# Reshaping a minibinder against a Bacteroides winged helix-turn-helix protein

The starting design is an 80-residue minibinder that lays its strands across a winged helix-turn-helix domain-containing protein from Bacteroides.

Target sequence: MEIHLANLRYVYDSHEFYVDDRKIQVRPQSASLLLLFLKAPYYTVTKEEIISSLWRQGDSNAGDRVRRALSDLRAFFRENSVNLSIESSGYVHSLAVLKR

Starting design: QKTVREPMKPNGTATARWEDAKGNGHVLVAEEIDKKKPDAVRATHYIIDAETFRPREVGEIPAERRDDIVTMTVPAAYDQ

Computed backbone of the complex, before any changes:
């Protein structure tokens, strides 16, 4: 069973990510965040869903950790030529497919 | 108008989601705004475009917390 979005593919059985059919390595935190998006309706997650998924605690630094995790995932998309962007509005964040 | 009731999570948030007849996604997020006044909540309505997946903040909506349940009301003008 696989998830496909744009040029990104995830294989459930092996827990592997592919970009343009090339296997890639993804840092554990970025992998968890990316999967949270990929499994969500409309590829949309809330800030609190990110916090509870990635960390067991919602302390005062959670907002900074969310911003950093999103920034890291954006960098991952850029570095690996993934045709996705992270679109944000308030508490809500979505993966959108980049037009070519 | 649409009324939604959701449990408040221990982290002080409540979330509701549904798909409208046009296929767009709807998300409501309620949050505590003062830890000293846990009944004080603020809720916001978002719409996710079915084709682009881009989120749009529609606006704040009336919300009321009673115990661990938040009741949120989406005005008819927001529910397109």
């Amino acid at each position: 069973m696989e998830i496909h979005l744009a040029n990104l593919r995830y294989v459930y059985d092996s827990h592997e990510f592919y970009v343009d059919d090339r296997k890639i390595q993804v840092r554990p935190q970025s992998a968890s965040l990316l999967l949270l998006f990929l499994k969500a309706p409309y590829y949309t997650v809330t800030k609190e869903e990110i916090i509870s998924s990635l960390w067991r605690q919602g302390d005062s630094n959670a907002g900074d950790r969310v911003r950093r995790a999103l920034s890291d995932l954006r960098a991952f998309f850029r570095e690996n030529s993934v045709n996705l962007s992270i679109e944000s509005s308030g508490y809500v964040h979505s993966l959108a497919v980049l037009k070519r | 108008q649409k009324t939604v009731r959701e449990p408040m999570k221990p982290n002080g948030t409540a979330t509701a989601r549904w798909e409208d007849a046009k296929g767009n996604g709807h998300v409501l997020v309620a949050e505590e705004i003062d830890k000293k006044k846990p009944d004080a909540v603020r809720a916001t309505h978002y719409i996710i475009d079915a084709e682009t997946f881009r989120p749009r903040e529609v606006g704040e909506i009336p919300a009321e917390r009673r115990d661990d349940i938040v009741t949120m009301t989406v005005p008819a003008a927001y529910d397109q």

The binder's Glu19, Ile48 and Phe53 gather around target Tyr42, while its Val29, Glu31 and Tyr46 meet target Tyr91 in another loop. Binder Asn11, Thr13 and Arg17 reach the target's acidic helix residues, Glu48 and Glu49. Binder Arg54, Pro55 and Glu57 follow the target strand from Glu87 to Ser89.

All structures and binding effects here are computed, not measured. Each design mutates the running best, which is initially the starting design and is replaced only by an improvement.

## Around the two tyrosine loops

As a result of mutating glutamate 19 to glutamine and methionine 72 to leucine, predicted affinity is essentially neither gained nor lost. Gln19 still rests against target Tyr42, and its amide adds a hydrogen bond to that residue, with no evident benefit. Position 72 makes no lasting target contact in either form. Neither mutation is kept.

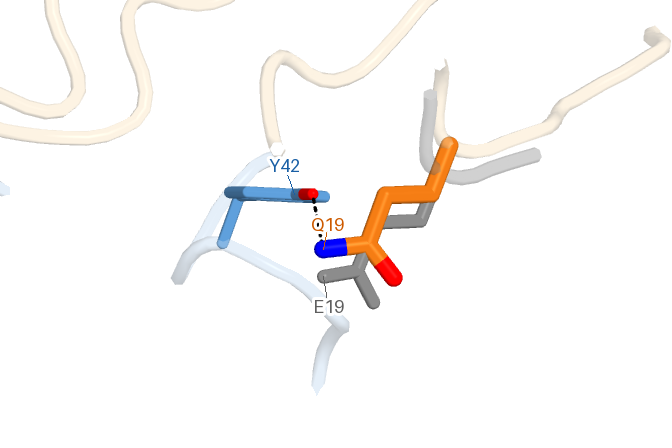
Glutamate 19 to glutamine beside target Tyr42, with the old side chain in gray, the new one in orange and the target in blue. Throughout, dashed lines are the polar contacts of just the one model drawn; a bond that most other predictions lack is treated as absent in the text.

Consider arginine 17 to tyrosine with glutamate 31 to aspartate. Relative to the running best, predicted affinity is sharply lowered. Arg17 had a salt bridge to target Glu49 and a hydrogen bond to the backbone of target Thr44, while Glu31 bonded to target Tyr91. The variant cannot be placed reliably, so losing the charge at 17 and the reach at 31 are only possible causes.

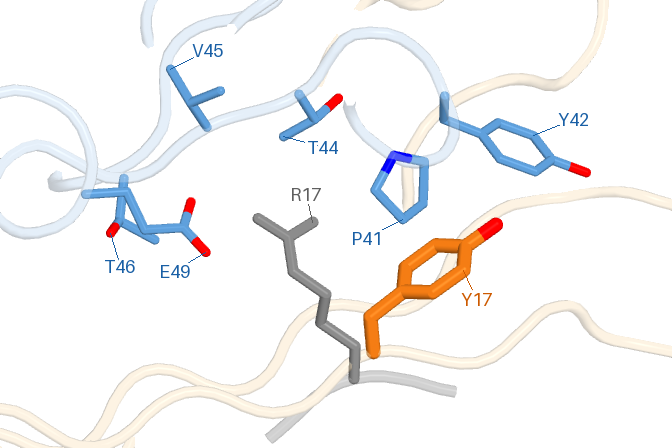
Arginine 17 to tyrosine, near target Tyr42, Thr44 and Glu49.

With glutamate 31 to arginine and isoleucine 48 to valine, the modelled association seems to improve. Arg31 preserves the hydrogen bond and packing with target Tyr91, and the smaller Val48 still meets target Tyr42 and Thr44. Elsewhere, binder Asn11, Arg17 and Phe53 gain contacts with target Ser52, Pro41 and Val97, respectively. A positive charge may suit the nearby acidic helix, though either mutation could be responsible. Both carry forward.

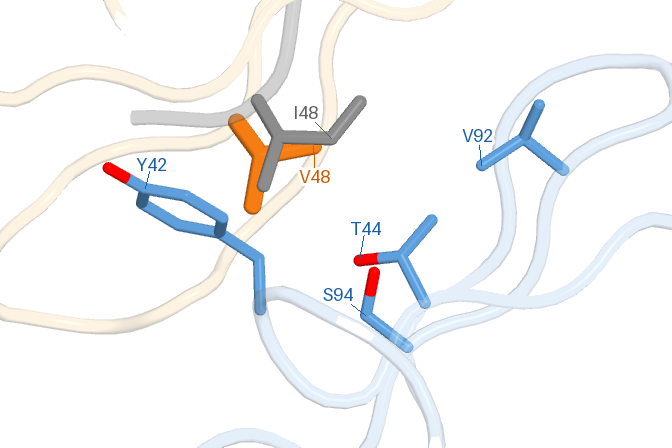
Isoleucine 48 to valine, among target Tyr42, Thr44, Val92 and Ser94.

For glycine 25 to phenylalanine with valine 48 to asparagine, the computed verdict is strongly detrimental. Where glycine only grazed target Tyr42, Phe25 lies against target Pro41, Tyr42 and Thr44, and Asn48 makes hydrogen bonds to target Thr44 and Ser94. However, binder Arg17 and Phe53 lose their recently gained packing. The ring may crowd its neighbours, or burying a polar amide may cost more than its bonds repay.

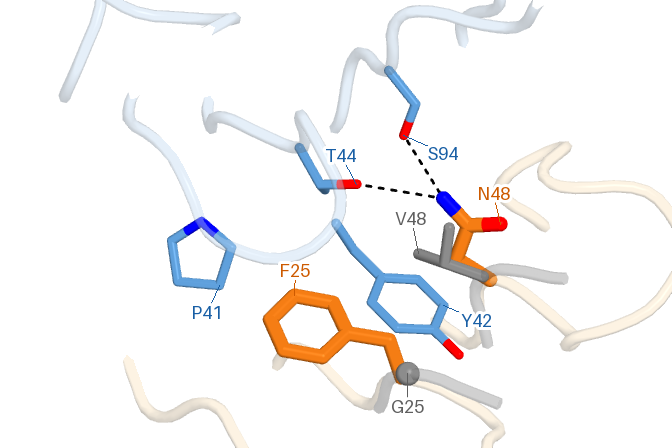
Valine 48 to asparagine and glycine 25 to phenylalanine, with target Pro41, Tyr42, Thr44 and Ser94.

As a result of changing valine 29 to glutamate, much of the predicted affinity is lost. Valine sat in light contact with target Thr46 and Val92, and the variant finds no dependable binding arrangement. A longer, negatively charged side chain probably fits poorly in this partly nonpolar spot near target Glu48.

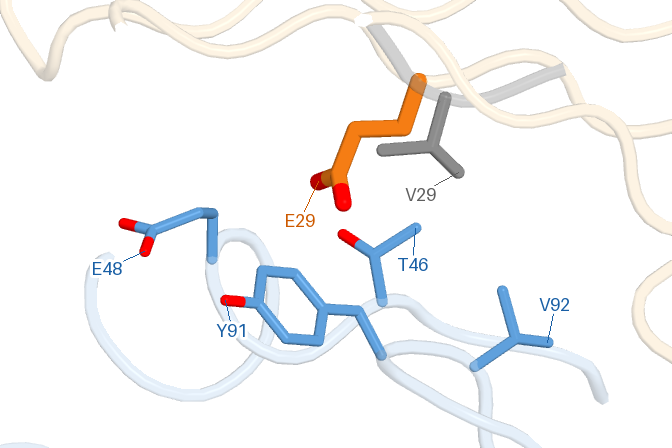
Valine 29 to glutamate, near target Thr46, Glu48, Tyr91 and Val92.

## The target's strands and the Glu49 site

Consider valine 27 to threonine with arginine 54 to glutamine. Expected affinity falls far below that of the running best. Val27 skimmed target Thr44 and Val92, and Arg54 formed a salt bridge with target Glu87. The new contacts are uncertain, but the added hydroxyl or the missing charge could each do harm.

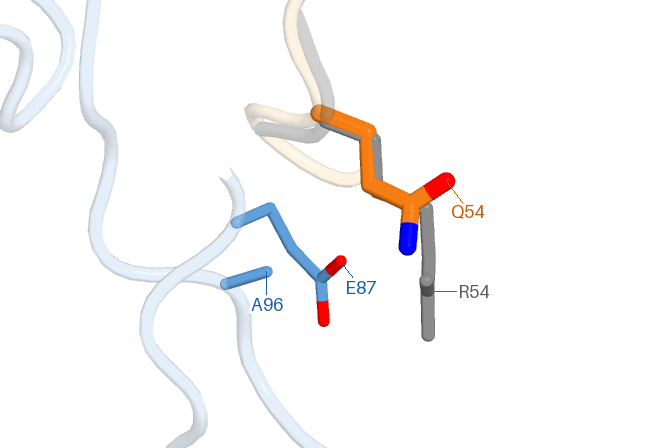
Arginine 54 to glutamine, with target Glu87 and Ala96.

With glutamate 19 to valine and phenylalanine 53 to asparagine, the predicted association seems to strengthen. Val19 keeps the packing against target Tyr42 but gives up a hydrogen bond that glutamate made in the running best. Phe53 lay against target Tyr42, Tyr43 and Val97, with a backbone bond to Ser94. Asn53 instead bonds to the backbone of target Tyr42 and Leu95 and touches Ala96. An amide can both donate and accept hydrogen bonds, which may suit it to bridging these segments, although its effect is not isolated. Both mutations are kept.

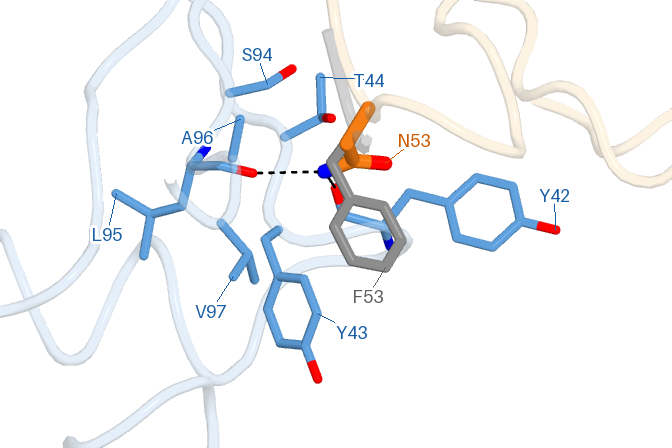
Phenylalanine 53 to asparagine, among target Tyr42, Tyr43, Leu95 and Ala96.

For two reversions, arginine 31 to glutamate and asparagine 53 to phenylalanine, the modelled verdict is severely detrimental. Glu31 scarcely reaches target Tyr91, which arginine held, and Phe53 trades the bridging bonds for packing against target Tyr42 and Tyr43 and its former bond to Ser94. This suggests that Arg31, Asn53 or both are valuable.

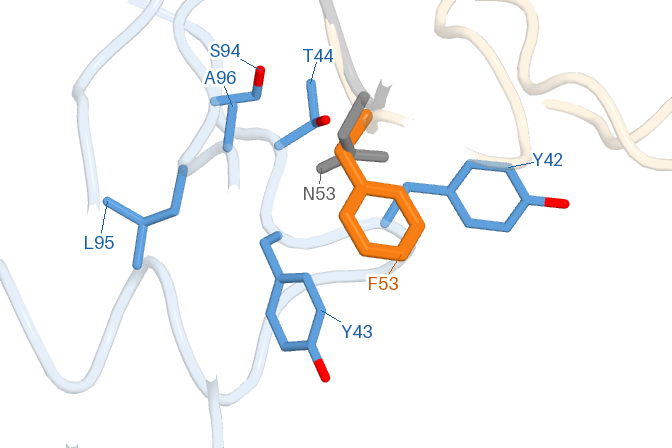
Asparagine 53 to phenylalanine, among target Tyr42, Tyr43, Ser94 and Leu95.

As a result of mutating arginine 17 to lysine, predicted affinity is gained. Lysine retains the salt bridge to target Glu49 and the bond to the backbone of target Thr44, and adds packing against target Pro41. A few packing contacts disappear elsewhere, but the slimmer cation may fit this site better. Lys17 joins the running best.

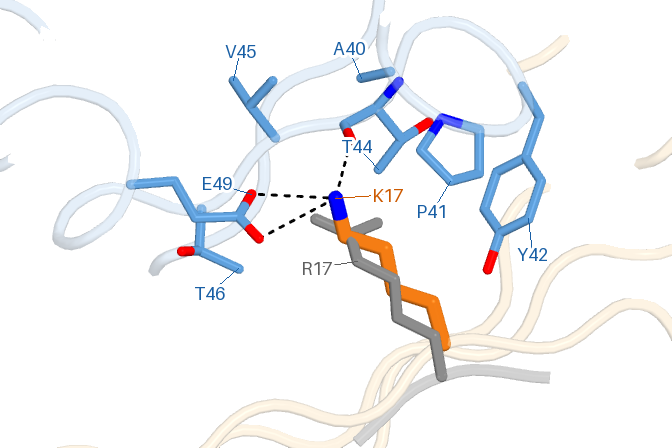
Arginine 17 to lysine, beside target Pro41, Thr44 and Glu49.

Consider arginine 31 to tryptophan with proline 55 to serine. Relative to the running best, computed affinity is greatly lowered, and no trustworthy complex emerges. Arg31 engaged target Tyr91, while Pro55 nestled against target Glu87, Ser88, Ser89 and Val92. Tryptophan may be too bulky, or serine may lack the rigid, nonpolar shape that proline supplies.

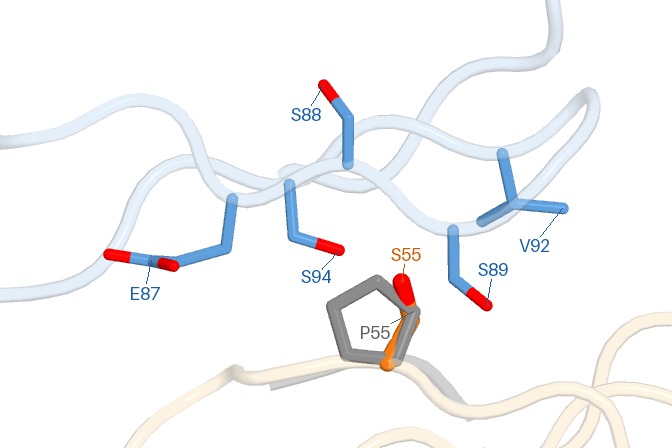
Proline 55 to serine, near target Glu87, Ser88, Ser89 and Val92.

With lysine 17 to arginine and arginine 31 to glutamate, the modelled association seems to deteriorate. Both positions keep their polar bonds, but position 17 leaves target Pro41. Binder Thr13 also slips off target Glu48, and binder Trp18 loses a backbone bond to target Tyr42. This agrees with the earlier preference for lysine, though it leaves the share of Glu31 unclear.

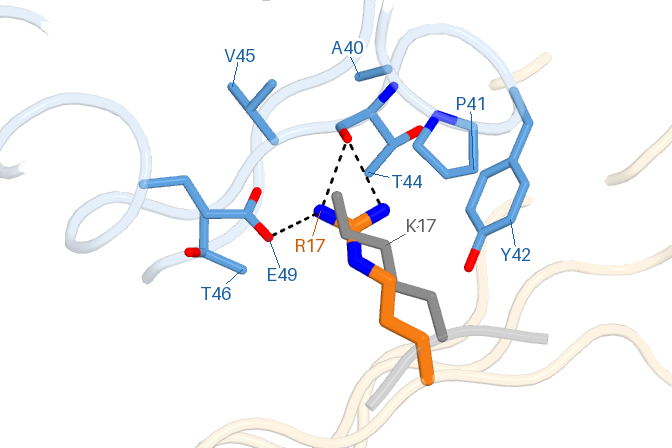
Lysine 17 to arginine, beside target Pro41, Thr44 and Glu49.

Pairing lysine 17 to glutamine with arginine 54 to leucine is predicted to be highly detrimental. Gln17 retains only a faint touch on target Thr44, and Leu54 leans on target Glu87 without pairing with its charge. The salt bridges to target Glu49 and Glu87 both vanish, as do several contacts with target Tyr42, which plausibly explains the drop.

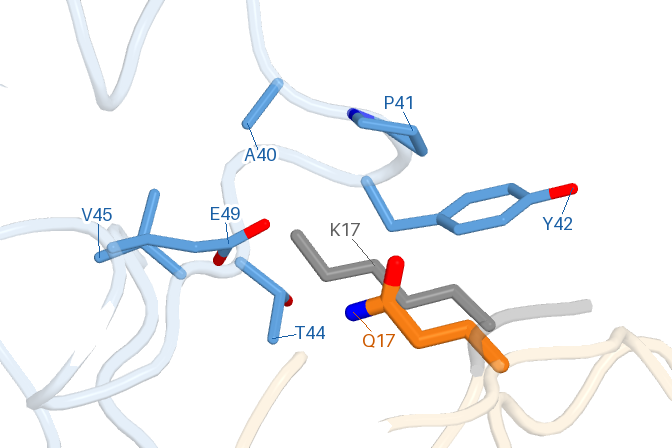
Lysine 17 to glutamine, near target Pro41, Thr44 and Glu49.

## From Ser89 to the acidic helix

As a result of changing glutamate 57 to arginine, expected affinity shows no real gain or loss. Either residue bonds to target Ser89 through its own backbone, which is probably why reversing the side chain's charge matters so little. The running best keeps Glu57.

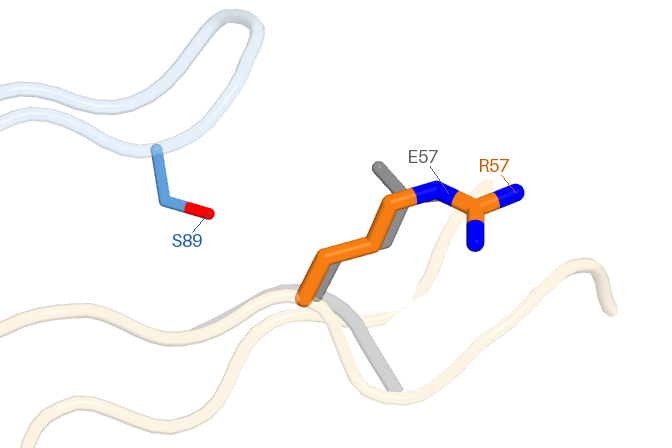
Glutamate 57 to arginine, next to target Ser89.

Consider tryptophan 18 to tyrosine with proline 55 to tyrosine. Predicted affinity is lowered steeply from the running best, and the binder's placement becomes uncertain. Trp18 bonded to target Tyr42 through its backbone, and Pro55 fitted against the target strand. A large ring may not fit at 55, though replacing tryptophan could also disturb the binder's own fold.

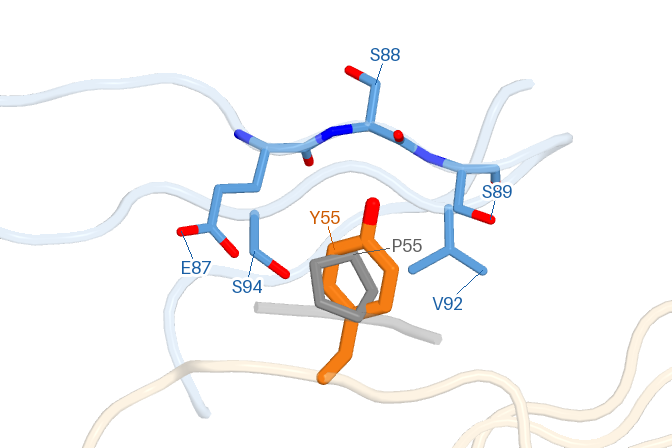
Proline 55 to tyrosine, near target Glu87, Ser89, Val92 and Ser94.

With arginine 31 to lysine, the computed association seems to hold. Lysine still lies against target Tyr91 but exchanges the hydrogen bond there for a salt bridge with target Glu48. The trade appears even, suggesting that either long cation serves. Arg31 stays.

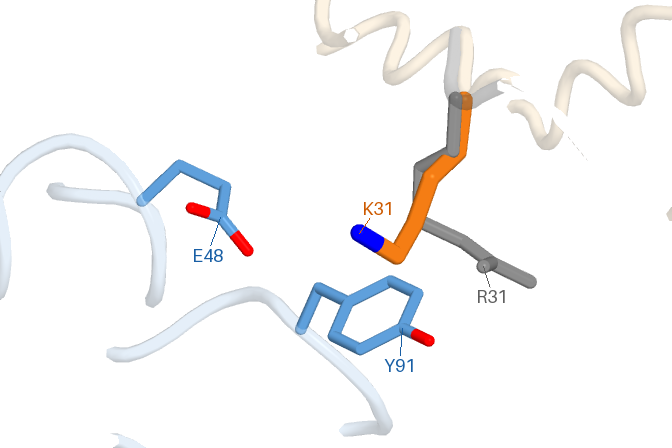
Arginine 31 to lysine, with target Glu48 and Tyr91.

For lysine 17 to methionine, the predicted verdict is strongly detrimental. Methionine touches target Pro41 and Thr44 but makes neither the salt bridge to Glu49 nor the bond to the Thr44 backbone. Binder Trp18 and His26 also lose their backbone bonds to target Tyr42. Because methionine is similar in size to lysine, this single mutation points to the charged tip as the important feature.

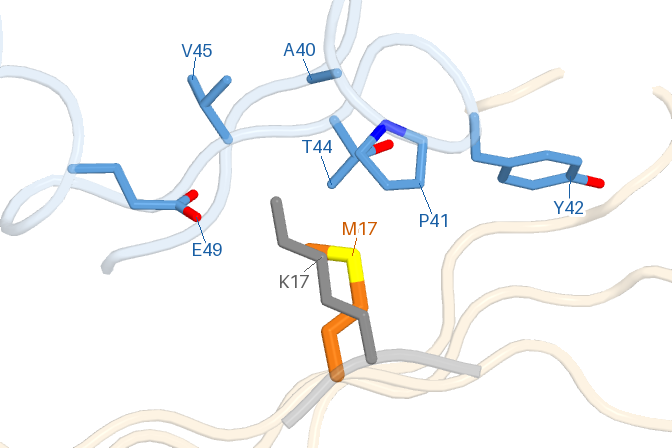
Lysine 17 to methionine, beside target Pro41, Thr44 and Glu49.

## The edges of the interface

As a result of mutating threonine 52 to valine and proline 55 to isoleucine, a great deal of modelled affinity is lost. Position 52 only brushes target Ala96 either way. Ile55 keeps proline's partners and adds target His93 and Ser94, yet binder Glu57 loses its bond to target Ser89 and binder Lys17 leaves target Pro41. Proline may set a backbone shape that extra packing cannot replace.

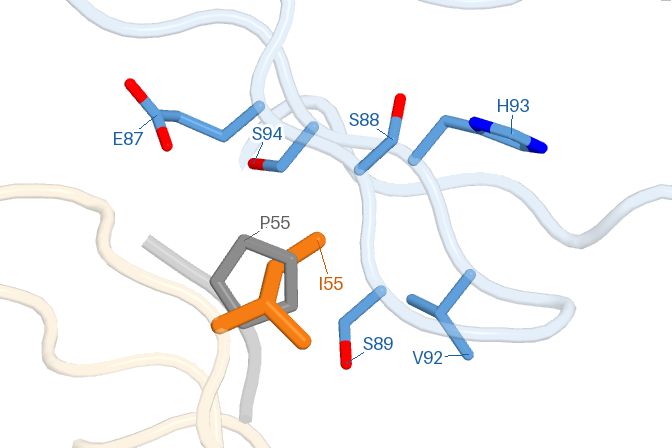
Proline 55 to isoleucine, among target Glu87, Ser89, Val92, His93 and Ser94.

Consider histidine 26 to isoleucine with alanine 30 to valine. Relative to the running best, predicted affinity is raised. Position 26 keeps its backbone bond to target Tyr42 and position 30 still has no stable target contact, so the contacts do not explain the gain. Both new residues are beta-branched and may stabilize their strand. Both carry forward.

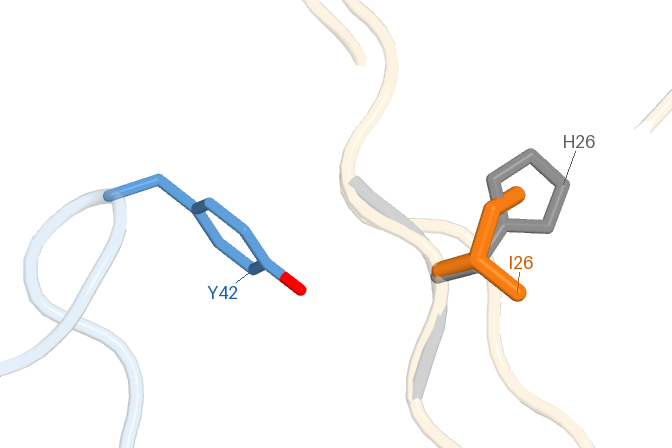
Histidine 26 to isoleucine, beside target Tyr42.

With threonine 13 to leucine and arginine 56 to asparagine, the modelled association seems to weaken. Leu13 keeps contact with target Glu48 and adds Tyr91, while position 56 remains just within reach of target Ser89. Binder Lys9 and Thr15 pick up target Glu48 and Thr46, respectively, but binder Lys17 leaves target Pro41, and binder Trp18 and Ile26 lose their bonds to target Tyr42. Gains on one side may come at the expense of the other.

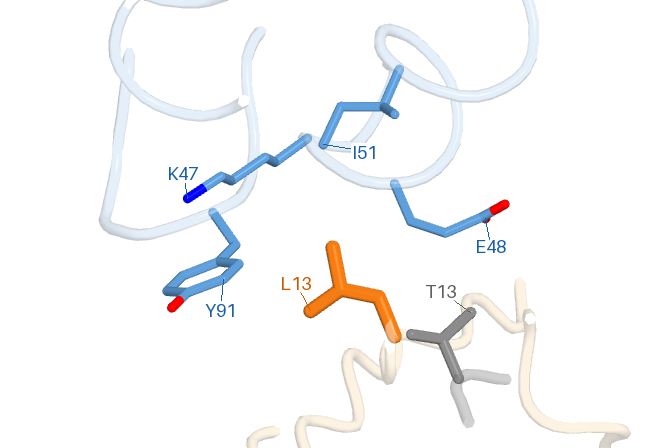
Threonine 13 to leucine, near target Lys47, Glu48, Ile51 and Tyr91.

## The whole interface

The overall best design carries Lys17, Val19, Ile26, Val30, Arg31, Val48 and Asn53. It is predicted to bind far better than the starting design, and its interface is modelled with confidence.

Final design: QKTVREPMKPNGTATAKWVDAKGNGIVLVVREIDKKKPDAVRATHYIVDAETNRPREVGEIPAERRDDIVTMTVPAAYDQ

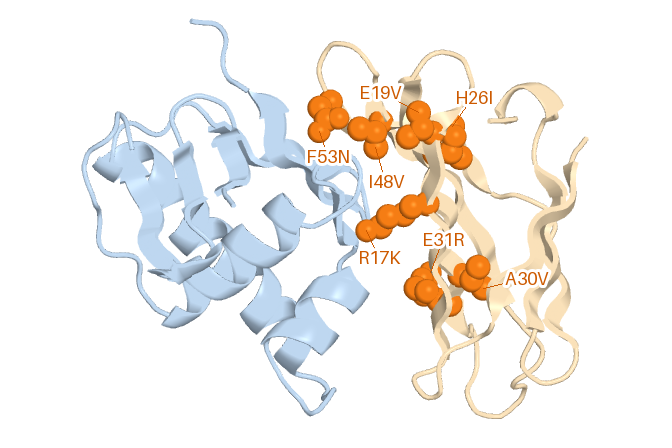
The final complex, with the target in pale blue, the binder in pale orange and side chains that differ from the start as orange spheres.

The predictions favor positive side chains facing the target's glutamates. The clearest case is binder position 17, where lysine reaches target Glu49 and the Thr44 backbone and outperforms arginine. Binder position 31 accepts arginine or lysine against target Tyr91. Binder Arg54 opposite target Glu87 also appears worth keeping, though that evidence comes from paired mutations.

Around these charges, the favored binder has compact nonpolar residues: valines at 19 and 48 against target Tyr42, valines at 27 and 29 against target Val92 and Tyr91, and proline at 55 along the target strand. It also has asparagine at 53 to bond with the target's backbone, and strand-favoring residues at 26 and 30. Most of these preferences likewise rest on paired changes.

The predictions argue against a neutral residue at binder position 17, a glutamate at 29 and, less directly, polar residues at 27 or 48 and replacements for Pro55. They also disfavor new contacts that come at the cost of the binder's backbone hydrogen bonds to target Tyr42 and Ser89.